A minibinder against a Siphonobacter primase C-terminal 2 domain protein

A phenylalanine on a loop between helices was the most distinctive residue of this site, with a tryptophan nearby and polar side chains along the adjoining helix. The target was the Primase C-terminal 2 domain-containing protein from Siphonobacter, possibly just one domain of it, and the binder was a helical minibinder of 76 residues.

Target sequence: MKKLLDYAEDIRQNHPQIWKKGGNTQGNDSYDTLKEIVNRGHFEEKDRAFVQTWNAWKARHQNHTNIAGMVASLKWLAVPEVGLRKMKKVITEEVKKEK

Starting binder sequence: MTLEELNEEVIKRALANSSISFDELSEVSDFVIQLFKYKDEGASPEELKRLYERYRKKYPNSELFEFVWELFLKIL

In silico complex, binder last:
Amino acid sequence: MKKLLDYAEDIRQNHPQIWKKGGNTQGNDSYDTLKEIVNRGHFEEKDRAFVQTWNAWKARHQNHTNIAGMVASLKWLAVPEVGLRKMKKVITEEVKKEK
Amino acid sequence: MTLEELNEEVIKRALANSSISFDELSEVSDFVIQLFKYKDEGASPEELKRLYERYRKKYPNSELFEFVWELFLKIL
């Protein structure tokens, strides 16, 4: 999971216009919460309401074919390892378009 | 029992009297989603058991995957 967070943080910091293409206020807030939890290394009881929201989001958003959906999934750290390669390819192409 | 009801029970168990790693809870969450997806797509009990065994292999000492499986079996 830290590898996925490192990638997400790189996109947020270095490619903000791509980061902006997906997710909403809830997605941005979730990303901040997930960063804290990943850096802490574990979930605690105080996270219960967030974990319910996080699980519900993952269940509703299982397939992403465009940049907006992929960036949203990245904000929620809801990218299975098998899908990360495809996501990185698509995002890399968008990064090239910025230049 | 719905996916949301099962998740609520799993979260209660995972957080009771202890903390759980990000990676373990994330994988348990994915397991629940896949179980319901496979069931809705018509998977056989044998296919569902193979899915359980794949997740269980990653966390052989975790009681959460067995807890999910036992609850899920009651609704098959």
């Amino acid at each position: 999971m830290k590898k996925l967070l490192d990638y997400a943080e790189d996109i947020r910091q270095n490619h903000p216009q791509i980061w902006k293409k997906g997710g909403n206020t809830q997605g941005n807030d979730s990303y901040d919460t997930l960063k804290e939890i990943v850096n802490r290394g574990h979930f605690e009881e105080k996270d219960r309401a967030f974990v319910q929201t996080w699980n519900a989001w993952k269940a509703r958003h299982q397939n992403h074919t465009n940049i907006a959906g992929m960036v949203a999934s990245l904000k929620w750290l809801a990218v299975p390892e098998v899908g990360l390669r495809k996501m990185k390819k698509v995002i890399t192409e968008e990064v090239k378009k910025e230049k | 029992m719905t996916l949301e009801e099962l998740n609520e029970e799993v979260i209660k168990r995972a957080l009771a009297n202890s903390s759980i790693s990000f990676d373990e809870l994330s994988e348990v969450s994915d397991f629940v989603i896949q179980l319901f997806k496979y069931k809705d797509e018509g998977a056989s009990p044998e296919e569902l058991k193979r899915l359980y065994e794949r997740y269980r292999k990653k966390y052989p000492n975790s009681e959460l995957f067995e807890f999910v499986w036992e609850l899920f079996l009651k609704i098959l």

Every structure and outcome here was predicted by computer, and none was measured in a laboratory. In the starting model, the binder's second helix set Phe22 among target Met1, Leu34, Ile37, Val38, Trp54 and the loop phenylalanine, Phe43. Farther along, binder Ser29 and Asp30 made polar contacts around target Asn55 and Lys58. From the first helix, binder Ile11 met target Val51 and Gln52, while binder Leu15 lay against target Phe43, Glu44, Glu45 and Arg48. Each variant was made from, and compared with, the best design so far, called the reference.

V10L/L48I/V68A, when placed in the reference, left predicted binding about where it was. None of these binder positions held a steady contact with the target before or after. Some contacts shifted elsewhere with no apparent net effect, and the edits were not kept.

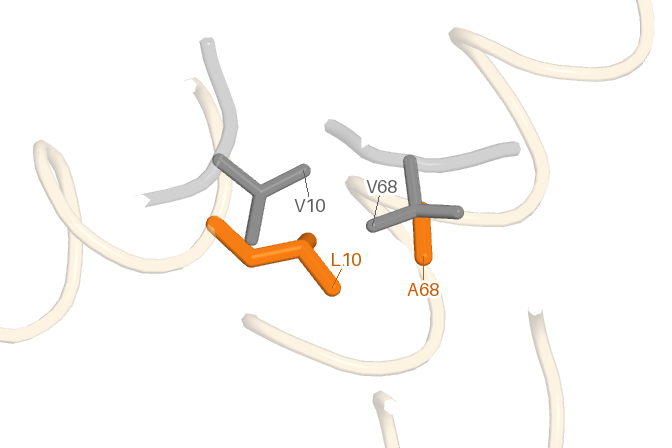
V10L and V68A, with old side chains gray and new ones orange; target residues, blue in other close-ups, were too distant to draw. The close-ups each come from a single predicted structure, whose polar contacts are dashed; the text follows the consensus of the predictions, so the two can differ.

The L71K variant was predicted to bind much like the reference. This position on the binder's fourth helix made no steady target contact as leucine or lysine, which may explain why the added charge mattered little. Leucine stayed.

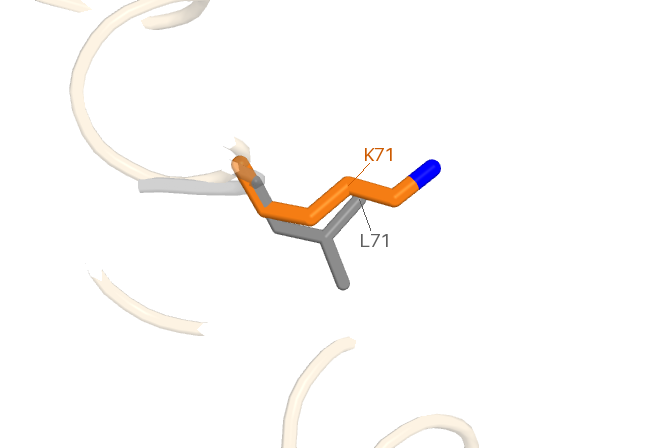
L71K, with no target residue near enough to draw.

For N7F/Q34K, the computation gave tighter binding, and both edits were carried forward. Binder Phe7 rested against target Asn55 as the asparagine had, while binder Lys34 gave up a glancing contact with target Gln62. A ring offers a broader packing surface than a small amide, a plausible source of the gain, although the two edits were not separated.

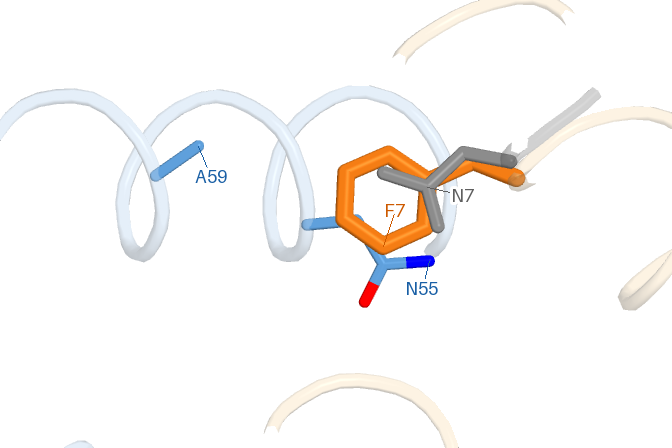
N7F beside target Asn55 and Ala59.

Following F22D/S29N/I33T, the complex showed greatly impaired predicted binding, and the binder could not be placed reliably. Binder Phe22 had filled the hydrophobic pocket, Ser29 had hydrogen-bonded to target Asn55, and binder Ile33 had covered target Lys58, Ala59 and Gln62. Burying a charged aspartate among nonpolar side chains would be costly, but any of these discarded edits could have contributed.

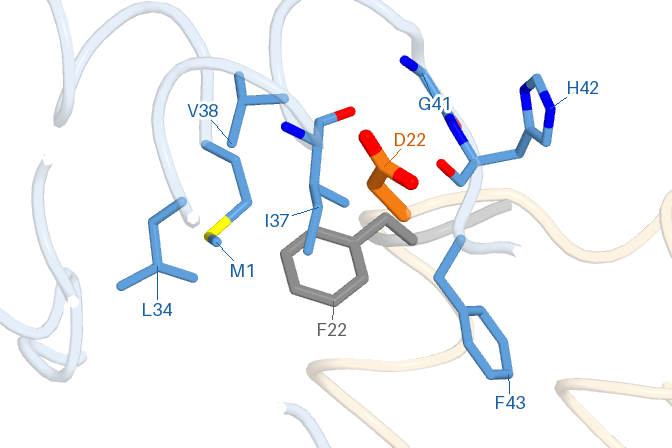
F22D, overlaid on the earlier pose, among target Met1, Leu34, Ile37, Val38 and Phe43.

L25F, placed alone in the reference, shifted predicted binding favorably and was kept. Binder Leu25 had reached only target Phe43 in the reference, whereas phenylalanine also reached target Val51 and Trp54. The larger ring probably filled the space between these hydrophobic side chains more completely.

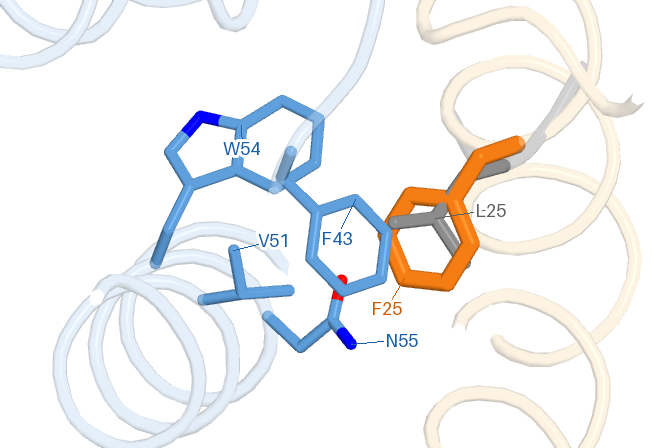
L25F with target Phe43, Val51, Trp54 and Asn55.

The E8D/L15H/D23E variant was a far weaker predicted binder than the reference and was dropped. Binder His15 hydrogen-bonded to target Glu45 but lost leucine's packing against target Phe43, Glu44 and Arg48, and binder Phe22 also lost touch with that phenylalanine. Binder Asp8 gained a hydrogen bond to target Gln52, and binder Glu23 stayed against target Met1. The new polar bonds apparently did not repay the lost packing.

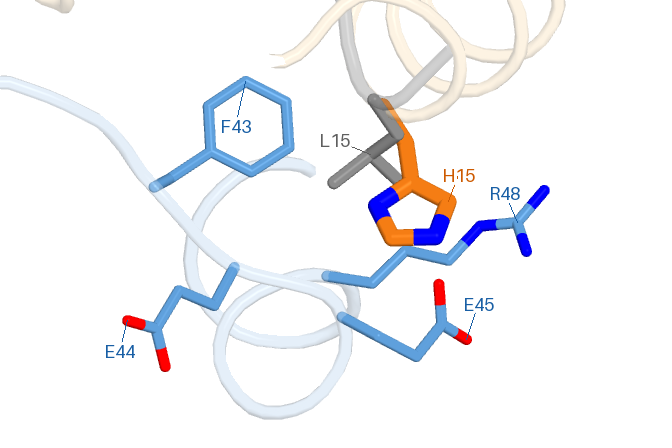
L15H with target Phe43, Glu44, Glu45 and Arg48.

Computed binding for E8D/L15F was weaker, so the reference stood. Binder Phe15 kept leucine's partners, and Asp8 only grazed target Gln52, as glutamate had. Binder Ile11 and Ala14 came away from target Phe43, although binder Lys37 gained a salt bridge to target Glu81. The bulkier ring may have displaced the first helix, but E8D, shared with the previous variant, could also have been responsible.

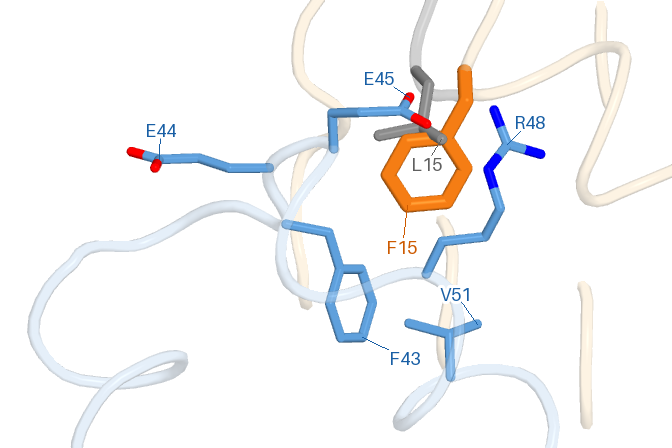
L15F with target Phe43, Glu44, Glu45, Arg48 and Val51.

Following F22I, the modelled complex showed essentially unchanged binding, and phenylalanine was retained. Binder Ile22 no longer reached target Leu34, Val38 or Phe43, but still met target Met1, Ile37 and Trp54 and preserved the backbone hydrogen bond with target Gly41. The pocket thus seemed to accept a smaller hydrophobic residue. Fewer contacts need not mean a poorer prediction.

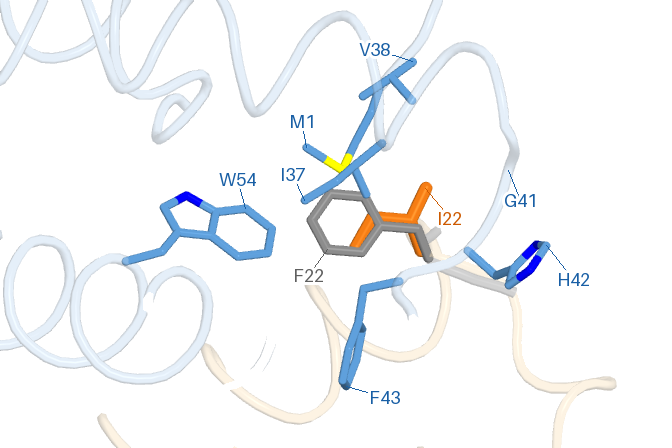
F22I among target Met1, Ile37, Val38, Gly41, Phe43 and Trp54.

L15M/F25A/S29T, when introduced into the reference, shifted predicted binding very unfavorably and was not kept. Binder Met15 retained leucine's contacts, but Ala25 lost target Val51 and Trp54, and binder Thr29 touched target Asn55 without serine's hydrogen bond. Binder Ile11 and Ala14 also left target Phe43. A cavity in place of the ring was a likely cause, though not an isolated one.

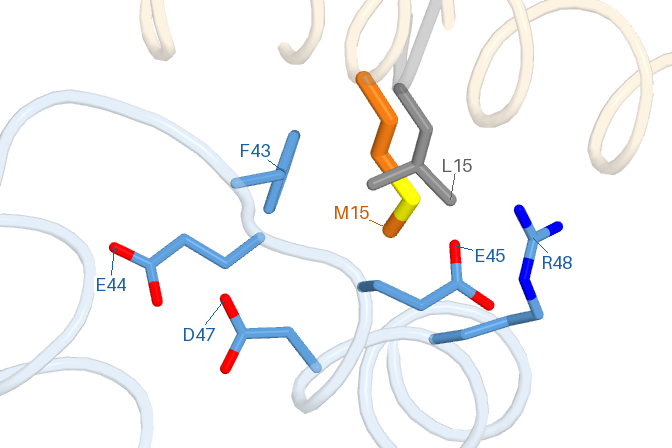
L15M with target Phe43, Glu44, Glu45 and Arg48.

The E8T/S26Q/E53R variant was a stronger predicted binder and became the reference. Binder Thr8 turned a marginal contact with target Gln52 into a hydrogen bond. The longer binder Gln26 kept serine's contact with target Trp54 and added target Met1, against which binder Asp23 stopped packing. Binder position 53 remained off the interface, while Lys37 formed a salt bridge with target Glu81. A better fit around the hydrophobic center may explain the gain, but the credit belonged to the edits as a group.

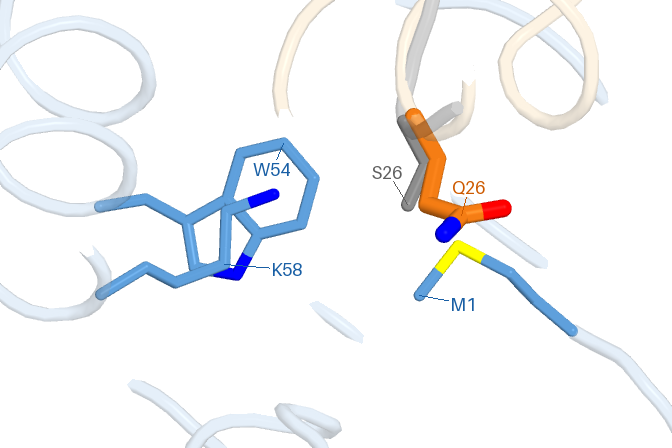
S26Q with target Met1, Trp54 and Lys58.

For E4L/I20N/Q26G, computed binding was far weaker, with no dependable arrangement of the complex, and the edits were discarded. Binder Glu4 had made a backbone hydrogen bond to target Gln52, and binder Ile20 had brushed target His42. Glycine removed the side chain that had met target Met1 and Trp54 and, being flexible, may also have loosened the binder's second helix.

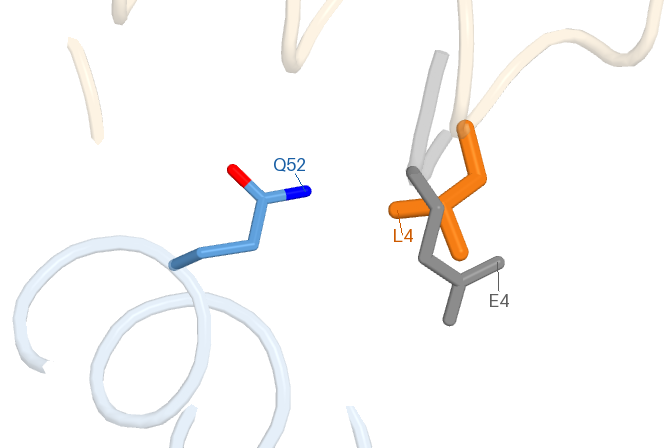
E4L, overlaid on the earlier pose, near target Gln52.

Following I11S/F25W/S29A, the complex showed impaired predicted binding, and the reference was unchanged. Binder Ser11 traded packing against target Phe43, Val51 and Gln52 for a hydrogen bond to target Asn55. Binder Trp25 kept phenylalanine's partners and bonded to the same asparagine. Binder Ala29 lay against target Trp54 and Lys58 but lacked serine's hydrogen bonds. The new bonds apparently fell short of covering the losses, and tryptophan's own effect remained unknown.

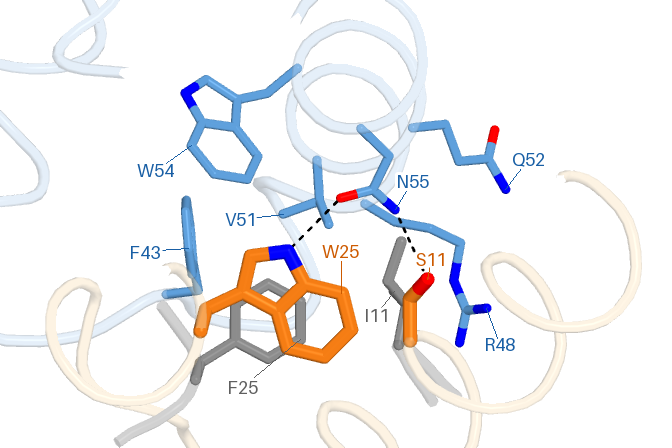
F25W and I11S with target Phe43, Val51, Gln52, Trp54 and Asn55.

F7A, when placed in the reference, shifted predicted binding sharply for the worse and left the binder's position uncertain. Phenylalanine stayed. This single edit showed that the binder's ring mattered, supporting its suspected part in the N7F/Q34K gain. Its packing against target Asn55 did not by itself explain so large a loss.

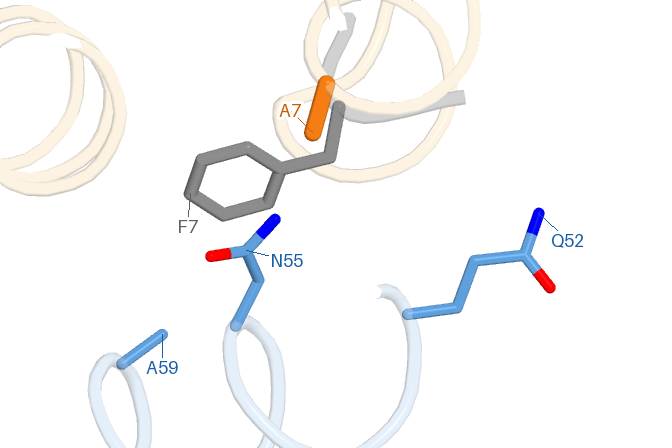
F7A near target Gln52, Asn55 and Ala59.

The A14D/S29N/D30L variant was predicted to be a much weaker binder, gave no trustworthy pose and was set aside. It put a charge where binder Ala14 had touched target Phe43, replaced the binder serine bonded to target Asn55 and Lys58, and removed binder Asp30's salt bridge to that lysine. Each was a plausible cause.

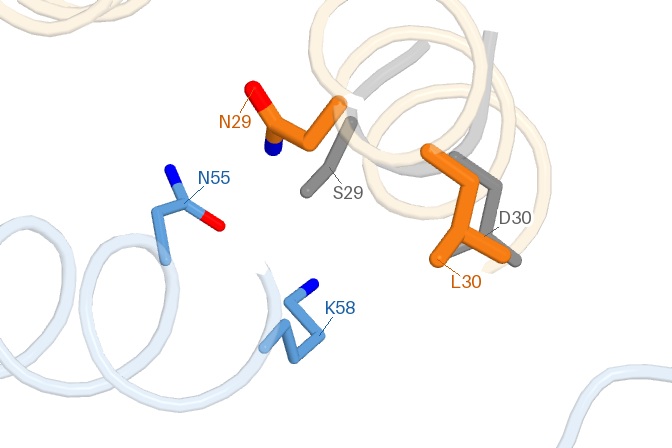
S29N and D30L with target Asn55 and Lys58.

Computed binding for K37R was about the same, so lysine stayed. Binder Arg37 preserved the salt bridge to target Glu81, lost the packing against it and added a hydrogen bond to target Gln62. Either positive side chain seemed to suit this edge of the site.

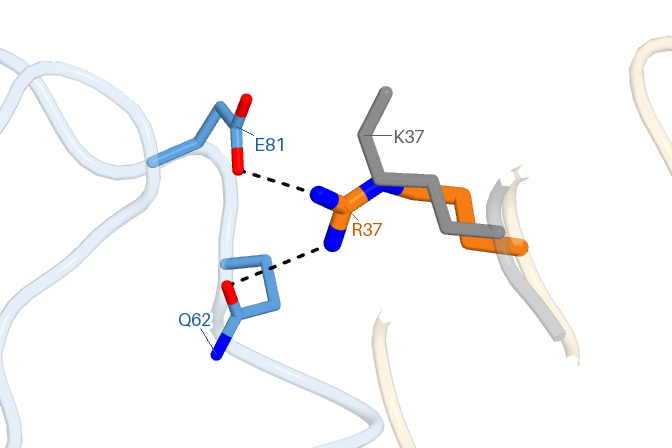
K37R with target Gln62 and Glu81.

Following I11H/I20Y, predicted binding was severely impaired, no reliable complex emerged, and neither edit was kept. A polar ring replaced binder Ile11, which had fitted against target Phe43, Val51 and Gln52, while tyrosine enlarged a binder loop residue that had only skimmed target His42. The old contacts pointed toward position 11, without excluding an effect on the loop.

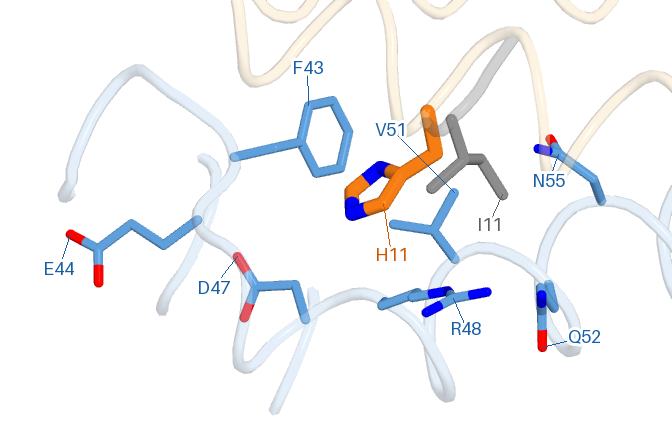
I11H with target Phe43, Arg48, Val51, Gln52 and Asn55.

I20M/F25T, when made in the reference, moved predicted binding far in the unfavorable direction and was dropped. Binder Met20 brushed target His42 just as isoleucine had. Binder Thr25 kept target Phe43 but lost Val51 and Trp54, and binder Ile11 and Ala14 again parted from the target's loop phenylalanine. The resemblance to the variant containing F25A suggested that a large residue here also helped seat the first helix.

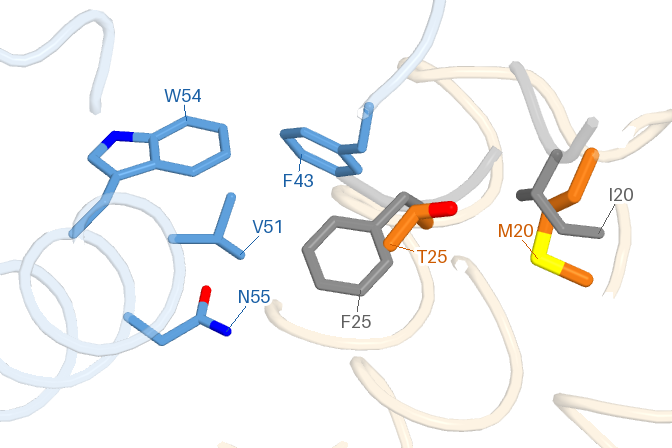
F25T and I20M with target Phe43, Val51, Trp54 and Asn55.

The I11K/L15Y variant was a far weaker predicted binder than the reference, could not be positioned with confidence and was not adopted. Binder Ile11 and Leu15 had both packed against target Phe43. Lysine probably brought charge into a nonpolar contact and tyrosine may have crowded the target loop, but their shares could not be separated.

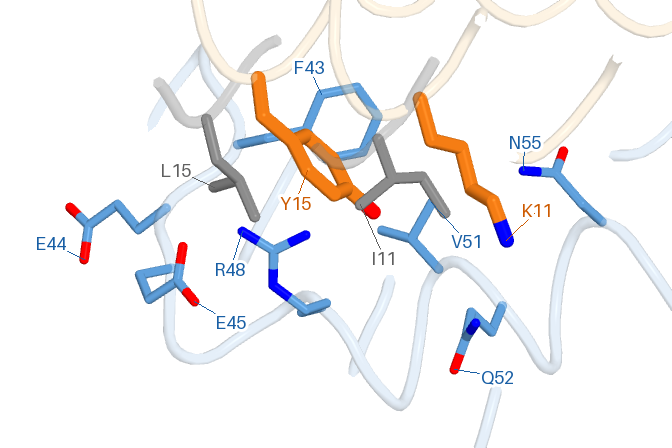
L15Y and I11K with target Phe43, Glu45, Arg48, Val51 and Gln52.

The best design overall carried N7F/E8T/L25F/S26Q/Q34K/E53R. It was predicted to bind far better than the starting design, and its interface was modelled with confidence.

Final binder sequence: MTLEELFTEVIKRALANSSISFDEFQEVSDFVIKLFKYKDEGASPEELKRLYRRYRKKYPNSELFEFVWELFLKIL

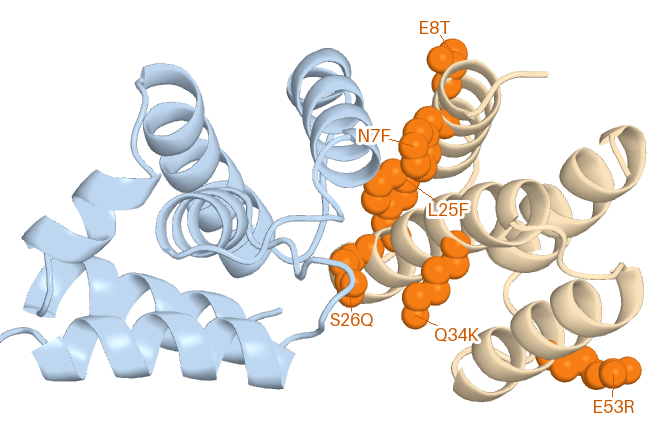
The final complex, with the target pale blue, the binder pale orange and side chains that differ from the start as orange spheres.

The predictions favored a binder that covered target Phe43, Val51 and Trp54 with a continuous hydrophobic surface. On the binder, that meant phenylalanine at 25, phenylalanine or isoleucine at 22, and aliphatic Ile11, Ala14 and Leu15 along the first helix. Binder Phe7 extended the packing to target Asn55. Single edits supported the choices at 7, 22 and 25, while the others rested on combined edits.

Around that center, the favored design paired binder Thr8 with target Gln52, binder Gln26 with target Met1 and Trp54, and the binder's small Ser29 with target Asn55 and Lys58. Binder Ile33 packed near target Ala59, an acidic binder residue at 30 faced target Lys58, and a basic one at 37 faced target Glu81. The predictions disfavored variants that put small side chains at binder positions 7 or 25, brought polar or charged groups to 11, 14, 15 or 22, or replaced Ser29. Where a variant gained hydrogen bonds but lost packing against target Phe43, predicted binding fell.